The target is a bacterial transcriptional regulator of the ArsR family. Its site is a largely hydrophobic surface formed by helices and loops near the start of the chain and farther along it.

Target sequence: MRDLLIIFKALGDPNRIRILKILEVREMCVCEITEVLKISQPGVSKHLKILETAGLLGFRKEGLWVNYFLNFDSHNPYAKDILTQLKGWLNQDPEIARLKEEAKVVNRENLRAGTQDRSCSCASNDNKSLGGACVNPS

Starting binder, a 70-residue minibinder and the first lead: DLMEKVVKEVEEKDPELATELRKAIKTLGKLSPKDQNKFLKLMLKLFKRYLKYKKKKKKKRKKKKKKRKN

Predicted starting complex, target first:
């Protein structure tokens, strides 16, 4: 298996890089990342799976939510180096700075209250035996 | 220039890796041209470490094979 190859594949999309920079603020669930990034939630879920598979992200349950975090203790030996160096990059980019500010204020509890049409399905009960990223229902 | 030199060096050892490196560099360059050279330097450093690790694994397998056959 090529641990370096999978890292380069994961970095080949600007939204995946944006997700990594957003998560420097704090761990977040899919719905919070979706609100900040303003792309489709299925698209975000796919990006998170790619990043998690590369070892750049981990996830953990917090109550009914699944939170994603930057995985500095990854089994992929290259992931820590990438995540560490990324902290010093893109910080002068106006779009990244704005996304990080939005990430500071986004709250999944307010998203549910403010958007009755949007379902945050990070807390699905059907995957107890299958670990994995949050997925949207089809 | 520097991007093409780095990618060509990687391509000689691993064409698939070079293809994905080029995509990653292009993506980062669109977001931050200033950080592109920093990214290239990091990727070359990681690639050289990957080659060292690959060498050590090959050497370790050879050594283990010798002991078992002797």
């Amino acid at each position: 298996m090529r641990d370096l190859l999978i890292i380069f594949k994961a970095l080949g999309d600007p939204n995946r890089i944006r997700i990594l920079k957003i998560l420097e603020v704090r761990e977040m669930c899919v719905c919070e990342i979706t609100e900040v990034l303003k792309i489709s939630q299925p698209g975000v879920s796919k990006h998170l799976k790619i990043l998690e598979t590369a070892g750049l992200l981990g996830f953990r349950k917090e109550g009914l939510w699944v939170n994603y975090f930057l995985n500095f203790d990854s089994h992929n030996p290259y992931a820590k180096d990438i995540l560490t160096q990324l902290k010093g990059w893109l910080n002068q980019d106006p779009e990244i700075a704005r996304l990080k500010e939005e990430a500071k204020v986004v709250n999944r509890e307010n998203l549910r209250a403010g958007t009755q049409d949007r379902s945050c399905s990070c807390a699905s009960n059907d995957n107890k035996s299958l670990g994995g990223a949050c997925v949207n229902p089809s | 220039d520097l991007m093409e030199k780095v990618v060509k060096e990687v391509e000689e050892k691993d064409p698939e890796l070079a293809t994905e490196l080029r995509k990653a560099i292009k993506t980062l360059g669109k977001l931050s041209p200033k950080d592109q050279n920093k990214f290239l330097k990091l990727m070359l450093k990681l690639f050289k470490r990957y080659l060292k690790y690959k060498k050590k694994k090959k050497k370790k397998r050879k050594k283990k094979k010798k002991k078992r056959k002797n």

All structures and outcomes here are computed, not measured. Every replacement is in the binder, which meets the target mainly through its helices 2 and 3.

## Candidate 1

Problem: Do E20W and L21H, both in helix 2, weaken binding?

Solution: Yes, predicted binding is far weaker. Glu20 and Leu21 originally share the target's Phe8, with Glu20 also reaching Leu5 and Lys9. The candidate has no reliable pose, so crowding or buried polarity is only a guess.

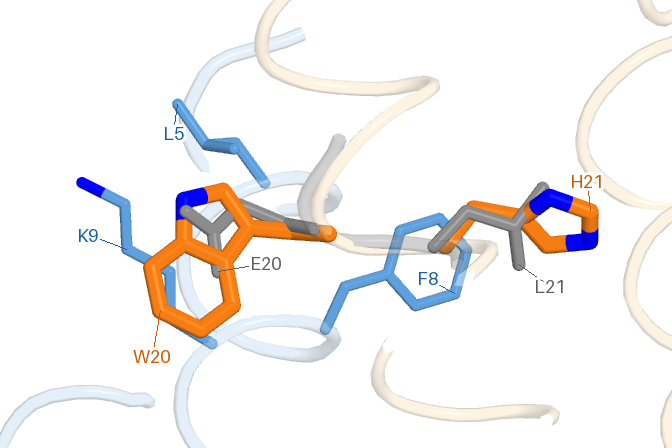
E20W and L21H beside target Leu5, Phe8 and Lys9, with old side chains gray, new ones orange and target residues blue. In every panel, a dashed line is a polar contact in that particular model; the discussion ignores those that don't recur across predictions.

## Candidate 2

Problem: What would you expect from L17A in helix 2?

Solution: Expect weaker binding. Leu17 covers the target's Leu4, Leu5 and Phe8, whereas alanine only grazes the last two. This greasy patch apparently needs more than a methyl group.

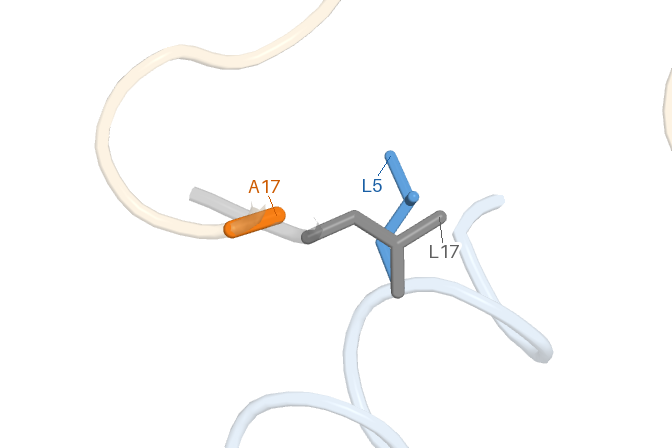
L17A near target Leu5, with the old binder laid onto the new pose.

## Candidate 3

Problem: Could D14M, L17I and L31V boost affinity?

Solution: No, predicted binding falls. In the loop before helix 2, Met14 trades a salt bridge with target Arg2 for packing against Met1. Ile17 exchanges the target's Leu4 for Met1, and Val31 its Ile17 for Leu90. No replacement can be singled out.

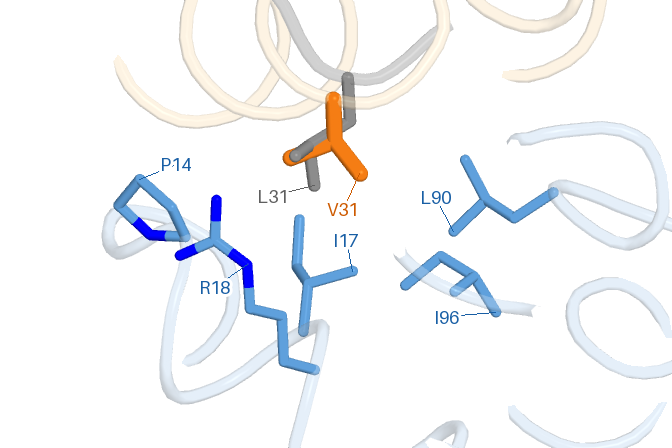
L31V among target Pro14, Ile17 and Leu90.

## Candidate 4

Problem: Does E20A with F39M retain, exceed or fall short of the current lead's binding?

Solution: It exceeds it in the prediction and becomes the current lead. Ala20 keeps only target Phe8, while Met39 in helix 3 preserves phenylalanine's contacts with target Leu11 and Trp89. Removing charge beside an aromatic ring may help, as may methionine's flexibility.

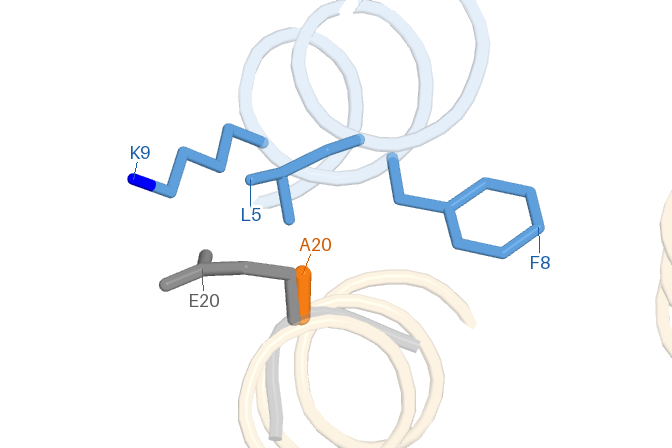
E20A beside target Leu5, Phe8 and Lys9.

## Candidate 5

Problem: What verdict would you give L28E with L42F?

Solution: Unfavourable; predicted binding drops. In helix 2, Glu28 leaves the target's Trp89 and Leu90 for Ile17, bringing charge into oily surroundings. In helix 3, Phe42 keeps leucine's partners, target Asp81, Ile82, Gln85 and Trp89. Either could be responsible.

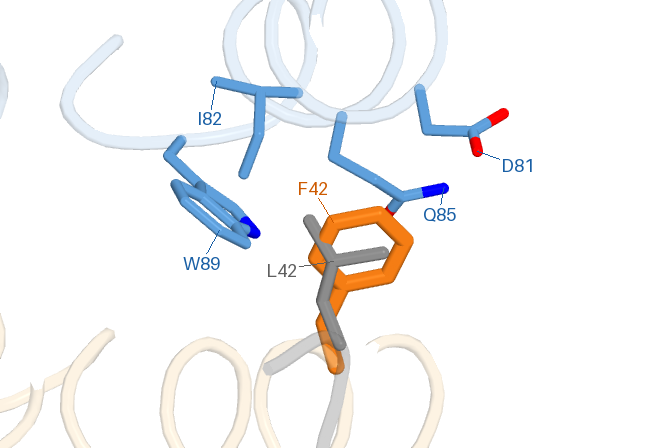
L42F with target Asp81, Ile82, Gln85 and Trp89.

## Candidate 6

Problem: Does L21F make a weaker binder?

Solution: Yes, according to the model. Phe21 still meets target Phe8, but the binder's Leu17 loses that ring and Met39 loses target Leu11. The extra bulk seems to disturb neighbouring packing.

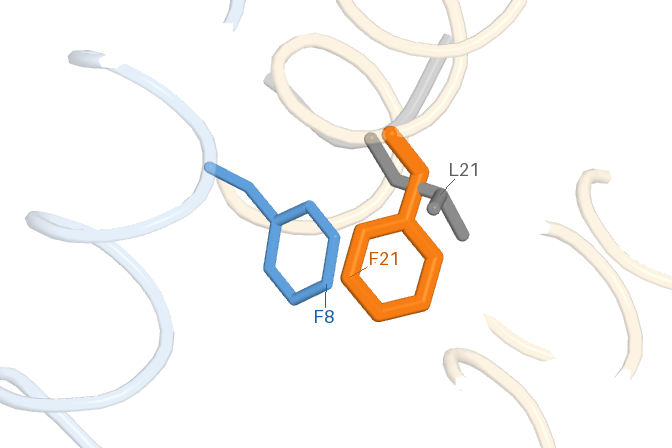
L21F next to target Phe8.

## Candidate 7

Problem: What should happen with T27H and L42W?

Solution: Expect much weaker binding. In helix 2, His27 hydrogen-bonds to the backbone of target Gly12 but loses threonine's contact with target Ile17. Trp42 keeps its partners, yet the binder's Leu28 and Lys38 lose target Trp89, suggesting that the larger rings fit poorly.

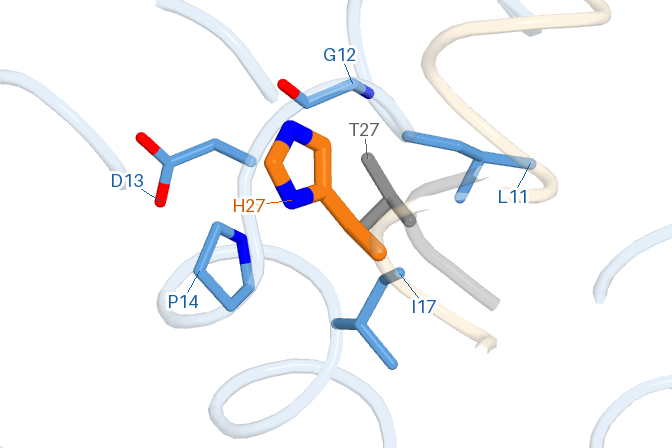
T27H near target Gly12, Asp13, Pro14 and Ile17.

## Candidate 8

Problem: Could E16K in helix 2 raise affinity?

Solution: No, predicted binding stays level. Reversing the charge removes a salt bridge with target Lys9 and loosens contact with Leu5, so that bridge appears dispensable.

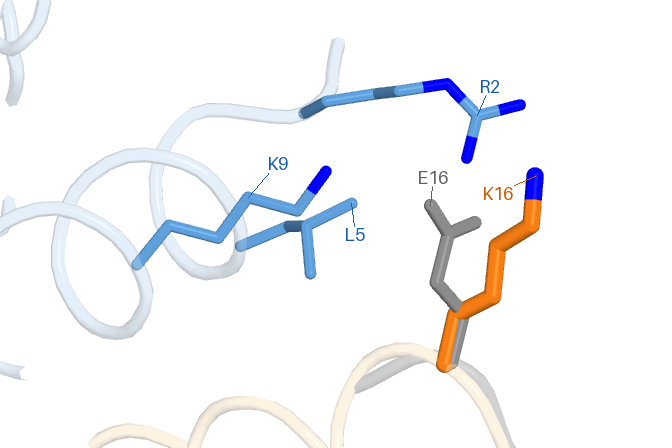
E16K with target Arg2, Leu5 and Lys9.

## Candidate 9

Problem: Determine how L17Y with T27L compares with the current lead.

Solution: It falls far short in the prediction. Leu17 sits on the target's Phe8 patch and Thr27 against its Gly12 to Pro14 stretch. Larger side chains may overfill these spots, but no trustworthy pose emerges to check this.

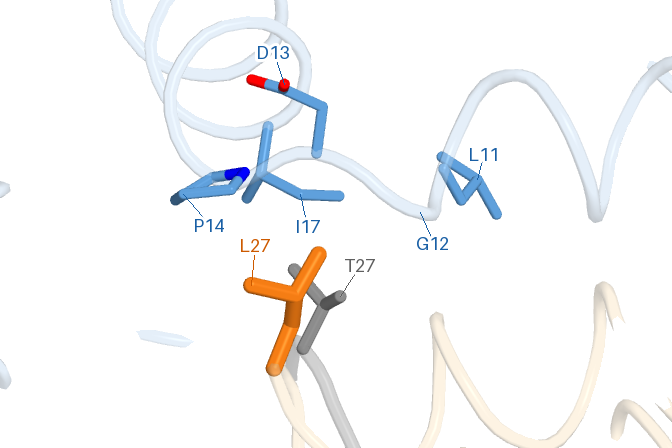
T27L near target Gly12, Asp13 and Pro14.

## Candidate 10

Problem: What is your verdict on L28M?

Solution: Favourable; predicted binding rises, making this the current lead. Like leucine, Met28 rests against target Trp89 and Leu90, while contact with target Leu11 passes from binder Met39 to Met43. An unbranched hydrophobic chain may settle better here.

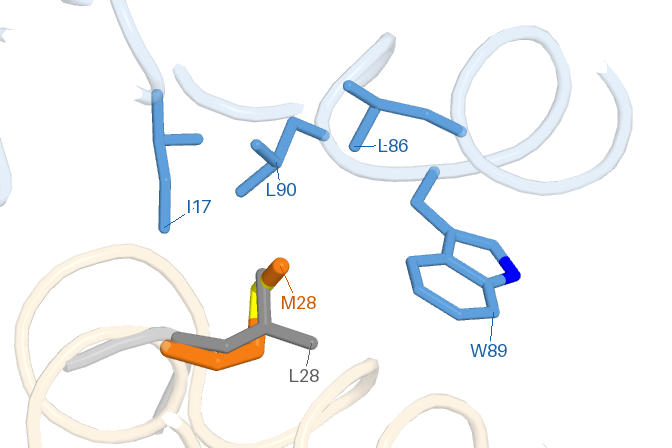
L28M among target Ile17, Leu86, Trp89 and Leu90.

## Candidate 11

Problem: Do K23N and L46H weaken binding?

Solution: Yes, the predicted loss is large. In helix 2, Asn23 hardly reaches target Gly12, which lysine touches. In helix 3, His46 gains a hydrogen bond to target Asp81 but loses Ile82, and binder Lys45 takes over Arg49's salt bridge to Asp81. Polarity may be costly here, though neither replacement is isolated.

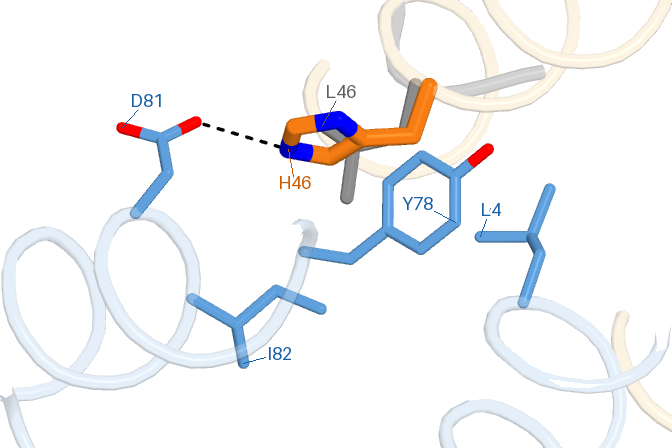
L46H among target Leu4, Tyr78, Asp81 and Ile82.

## Candidate 12

Problem: What would you expect from I25V, M43L and Y50W?

Solution: Expect stronger binding; this becomes the current lead. Position 25 has no lasting target contact either way. In helix 3, Leu43 keeps target Phe8 but releases Leu11, and Trp50 keeps Leu4 but releases Met1. Binder Met39 regains target Leu11 and Met28 reaches target Ile17, so the benefit may lie in collective repacking.

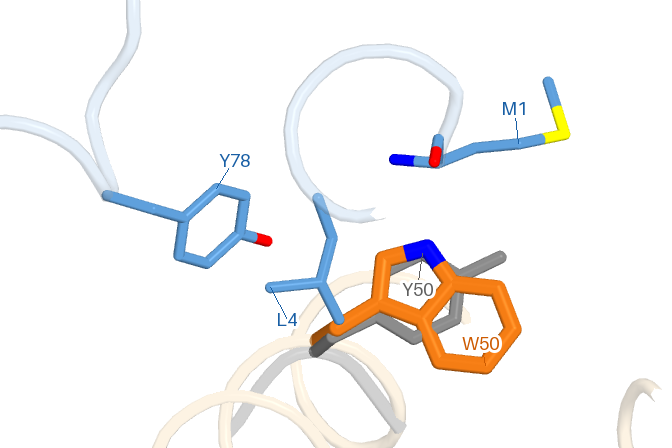
Y50W near target Met1, Leu4 and Tyr78.

## Candidate 13

Problem: Could K58R improve affinity?

Solution: No, predicted binding is about the same. Both side chains are positive, and neither engages the target steadily from this far along helix 3.

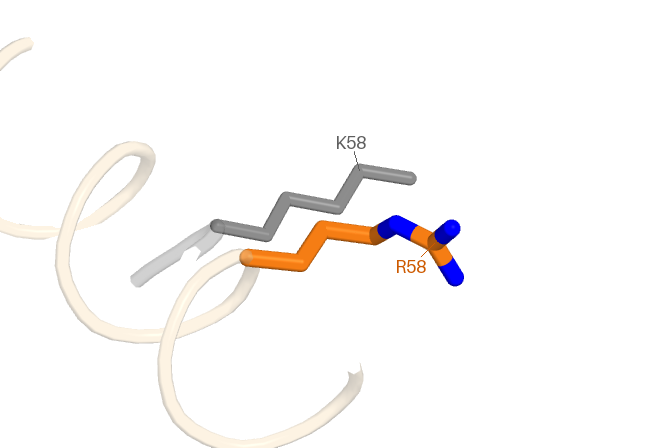
K58R, with no target residue near enough to draw.

## Candidate 14

Problem: Does K23Q with D35F retain, exceed or fall short of the current lead's binding?

Solution: It retains it in the model, and the lead stands. Gln23 adds a hydrogen bond to the backbone of target Gly12. Early in helix 3, Phe35 stays against target Trp89 but swaps aspartate's backbone hydrogen bond to Leu90 for packing. Gains and losses may cancel.

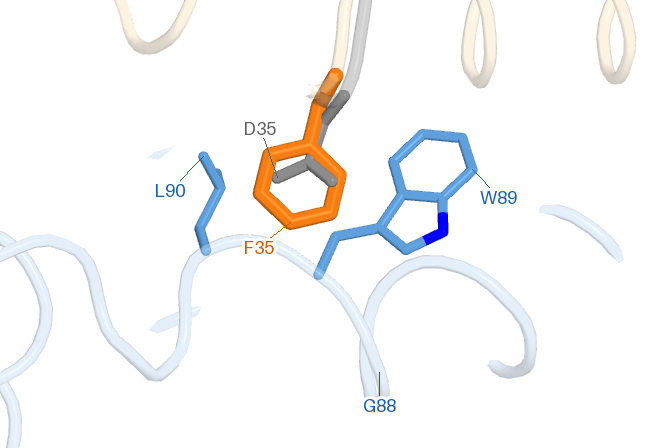
D35F beside target Gly88, Trp89 and Leu90.

## Candidate 15

Problem: How would you judge D35H with F47L?

Solution: Unfavourable; predicted binding declines. His35 keeps the hydrogen bond to target Leu90 and also packs against it, while binder Ser32 loses that residue. Position 47 in helix 3 only brushes target Leu4, before and after. These contacts leave the decline unexplained.

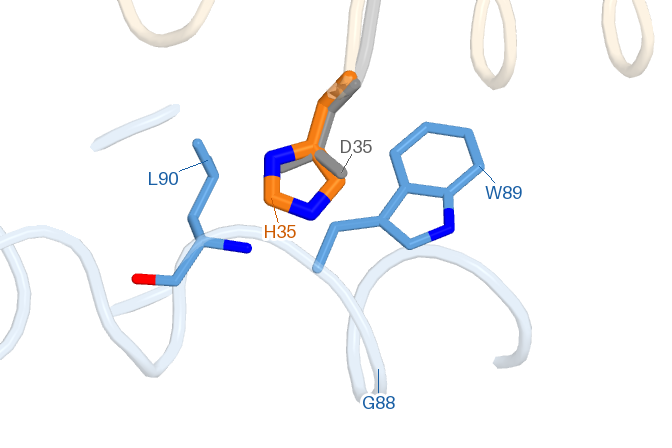
D35H beside target Gly88, Trp89 and Leu90.

## Candidate 16

Problem: Is the K38R candidate a weaker binder?

Solution: Not weaker, just equivalent in the prediction. Arg38, in helix 3, lies against target Trp89 as lysine does. Its added hydrogen bond to the backbone of target Gly88 brings no evident benefit.

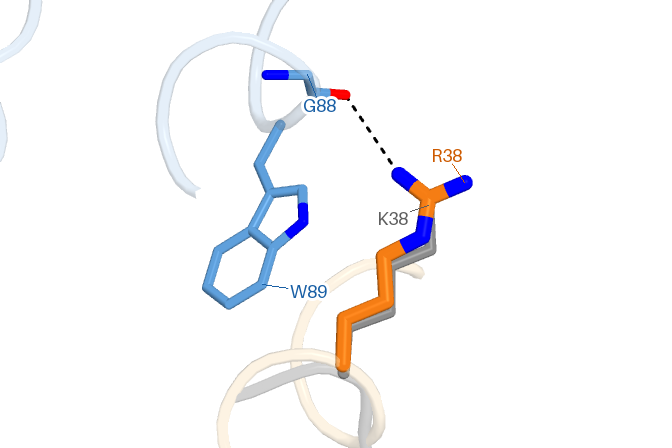
K38R beside target Gly88 and Trp89.

## Candidate 17

Problem: What do you expect from A24K with L42H?

Solution: Expect far weaker binding, with no dependable pose. Ala24 in helix 2 faces target Leu11, and Leu42 meets target Ile82, Gln85 and Trp89. Both replacements add polarity to largely nonpolar packing, a plausible cause.

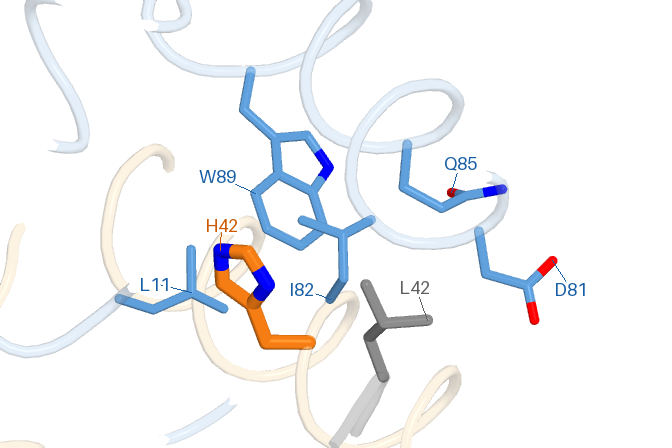
L42H near target Ile82, Gln85 and Trp89, with the candidate laid onto the earlier design's pose.

## Candidate 18

Problem: Could L42M boost affinity?

Solution: No, predicted binding weakens. Met42 keeps target Ile82, Gln85 and Trp89, although binder Ser32 loses target Leu90. The contacts explain little; leucine's branched shape may simply fit better.

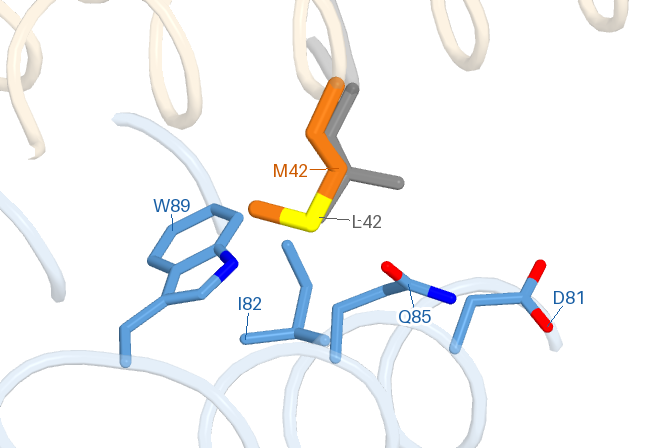
L42M with target Asp81, Ile82, Gln85 and Trp89.

## What the target wants

Candidate 12 is the best design, carrying E20A, I25V, L28M, F39M, M43L and Y50W. It has a confidently modelled interface and far better predicted binding than the start.

Final binder: DLMEKVVKEVEEKDPELATALRKAVKTMGKLSPKDQNKMLKLLLKLFKRWLKYKKKKKKKRKKKKKKRKN

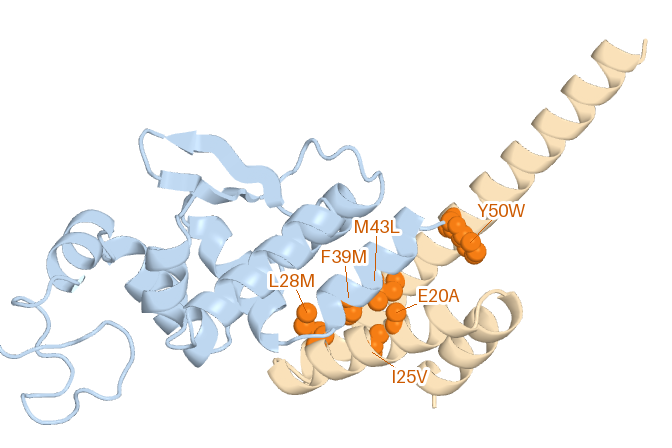
The final complex, with the target pale blue, the binder pale orange and side chains that differ from the start as orange spheres.

The predictions favor closely fitted hydrophobic side chains. Binder Leu17 and Leu21 suit the target's Phe8 patch, Met28 suits its Trp89 and Leu90, and Leu42 suits its Ile82, Gln85 and Trp89. Evidence from combined replacements also supports small Ala20, Ala24 and Thr27 against the target's Phe8 to Pro14 stretch, Met39 against Leu11 and Trp89, Leu43 against Phe8, and Leu46 and Trp50 near Leu4.

Binder positions 16, 38 and 58 tolerate the charged alternatives tried, and extra hydrogen bonds bring no clear predicted gain. The predictions argue against shrinking Leu17, enlarging Leu21 or replacing Leu42 and, less certainly, against bulk at 27 or polar side chains at 24, 28 and 46.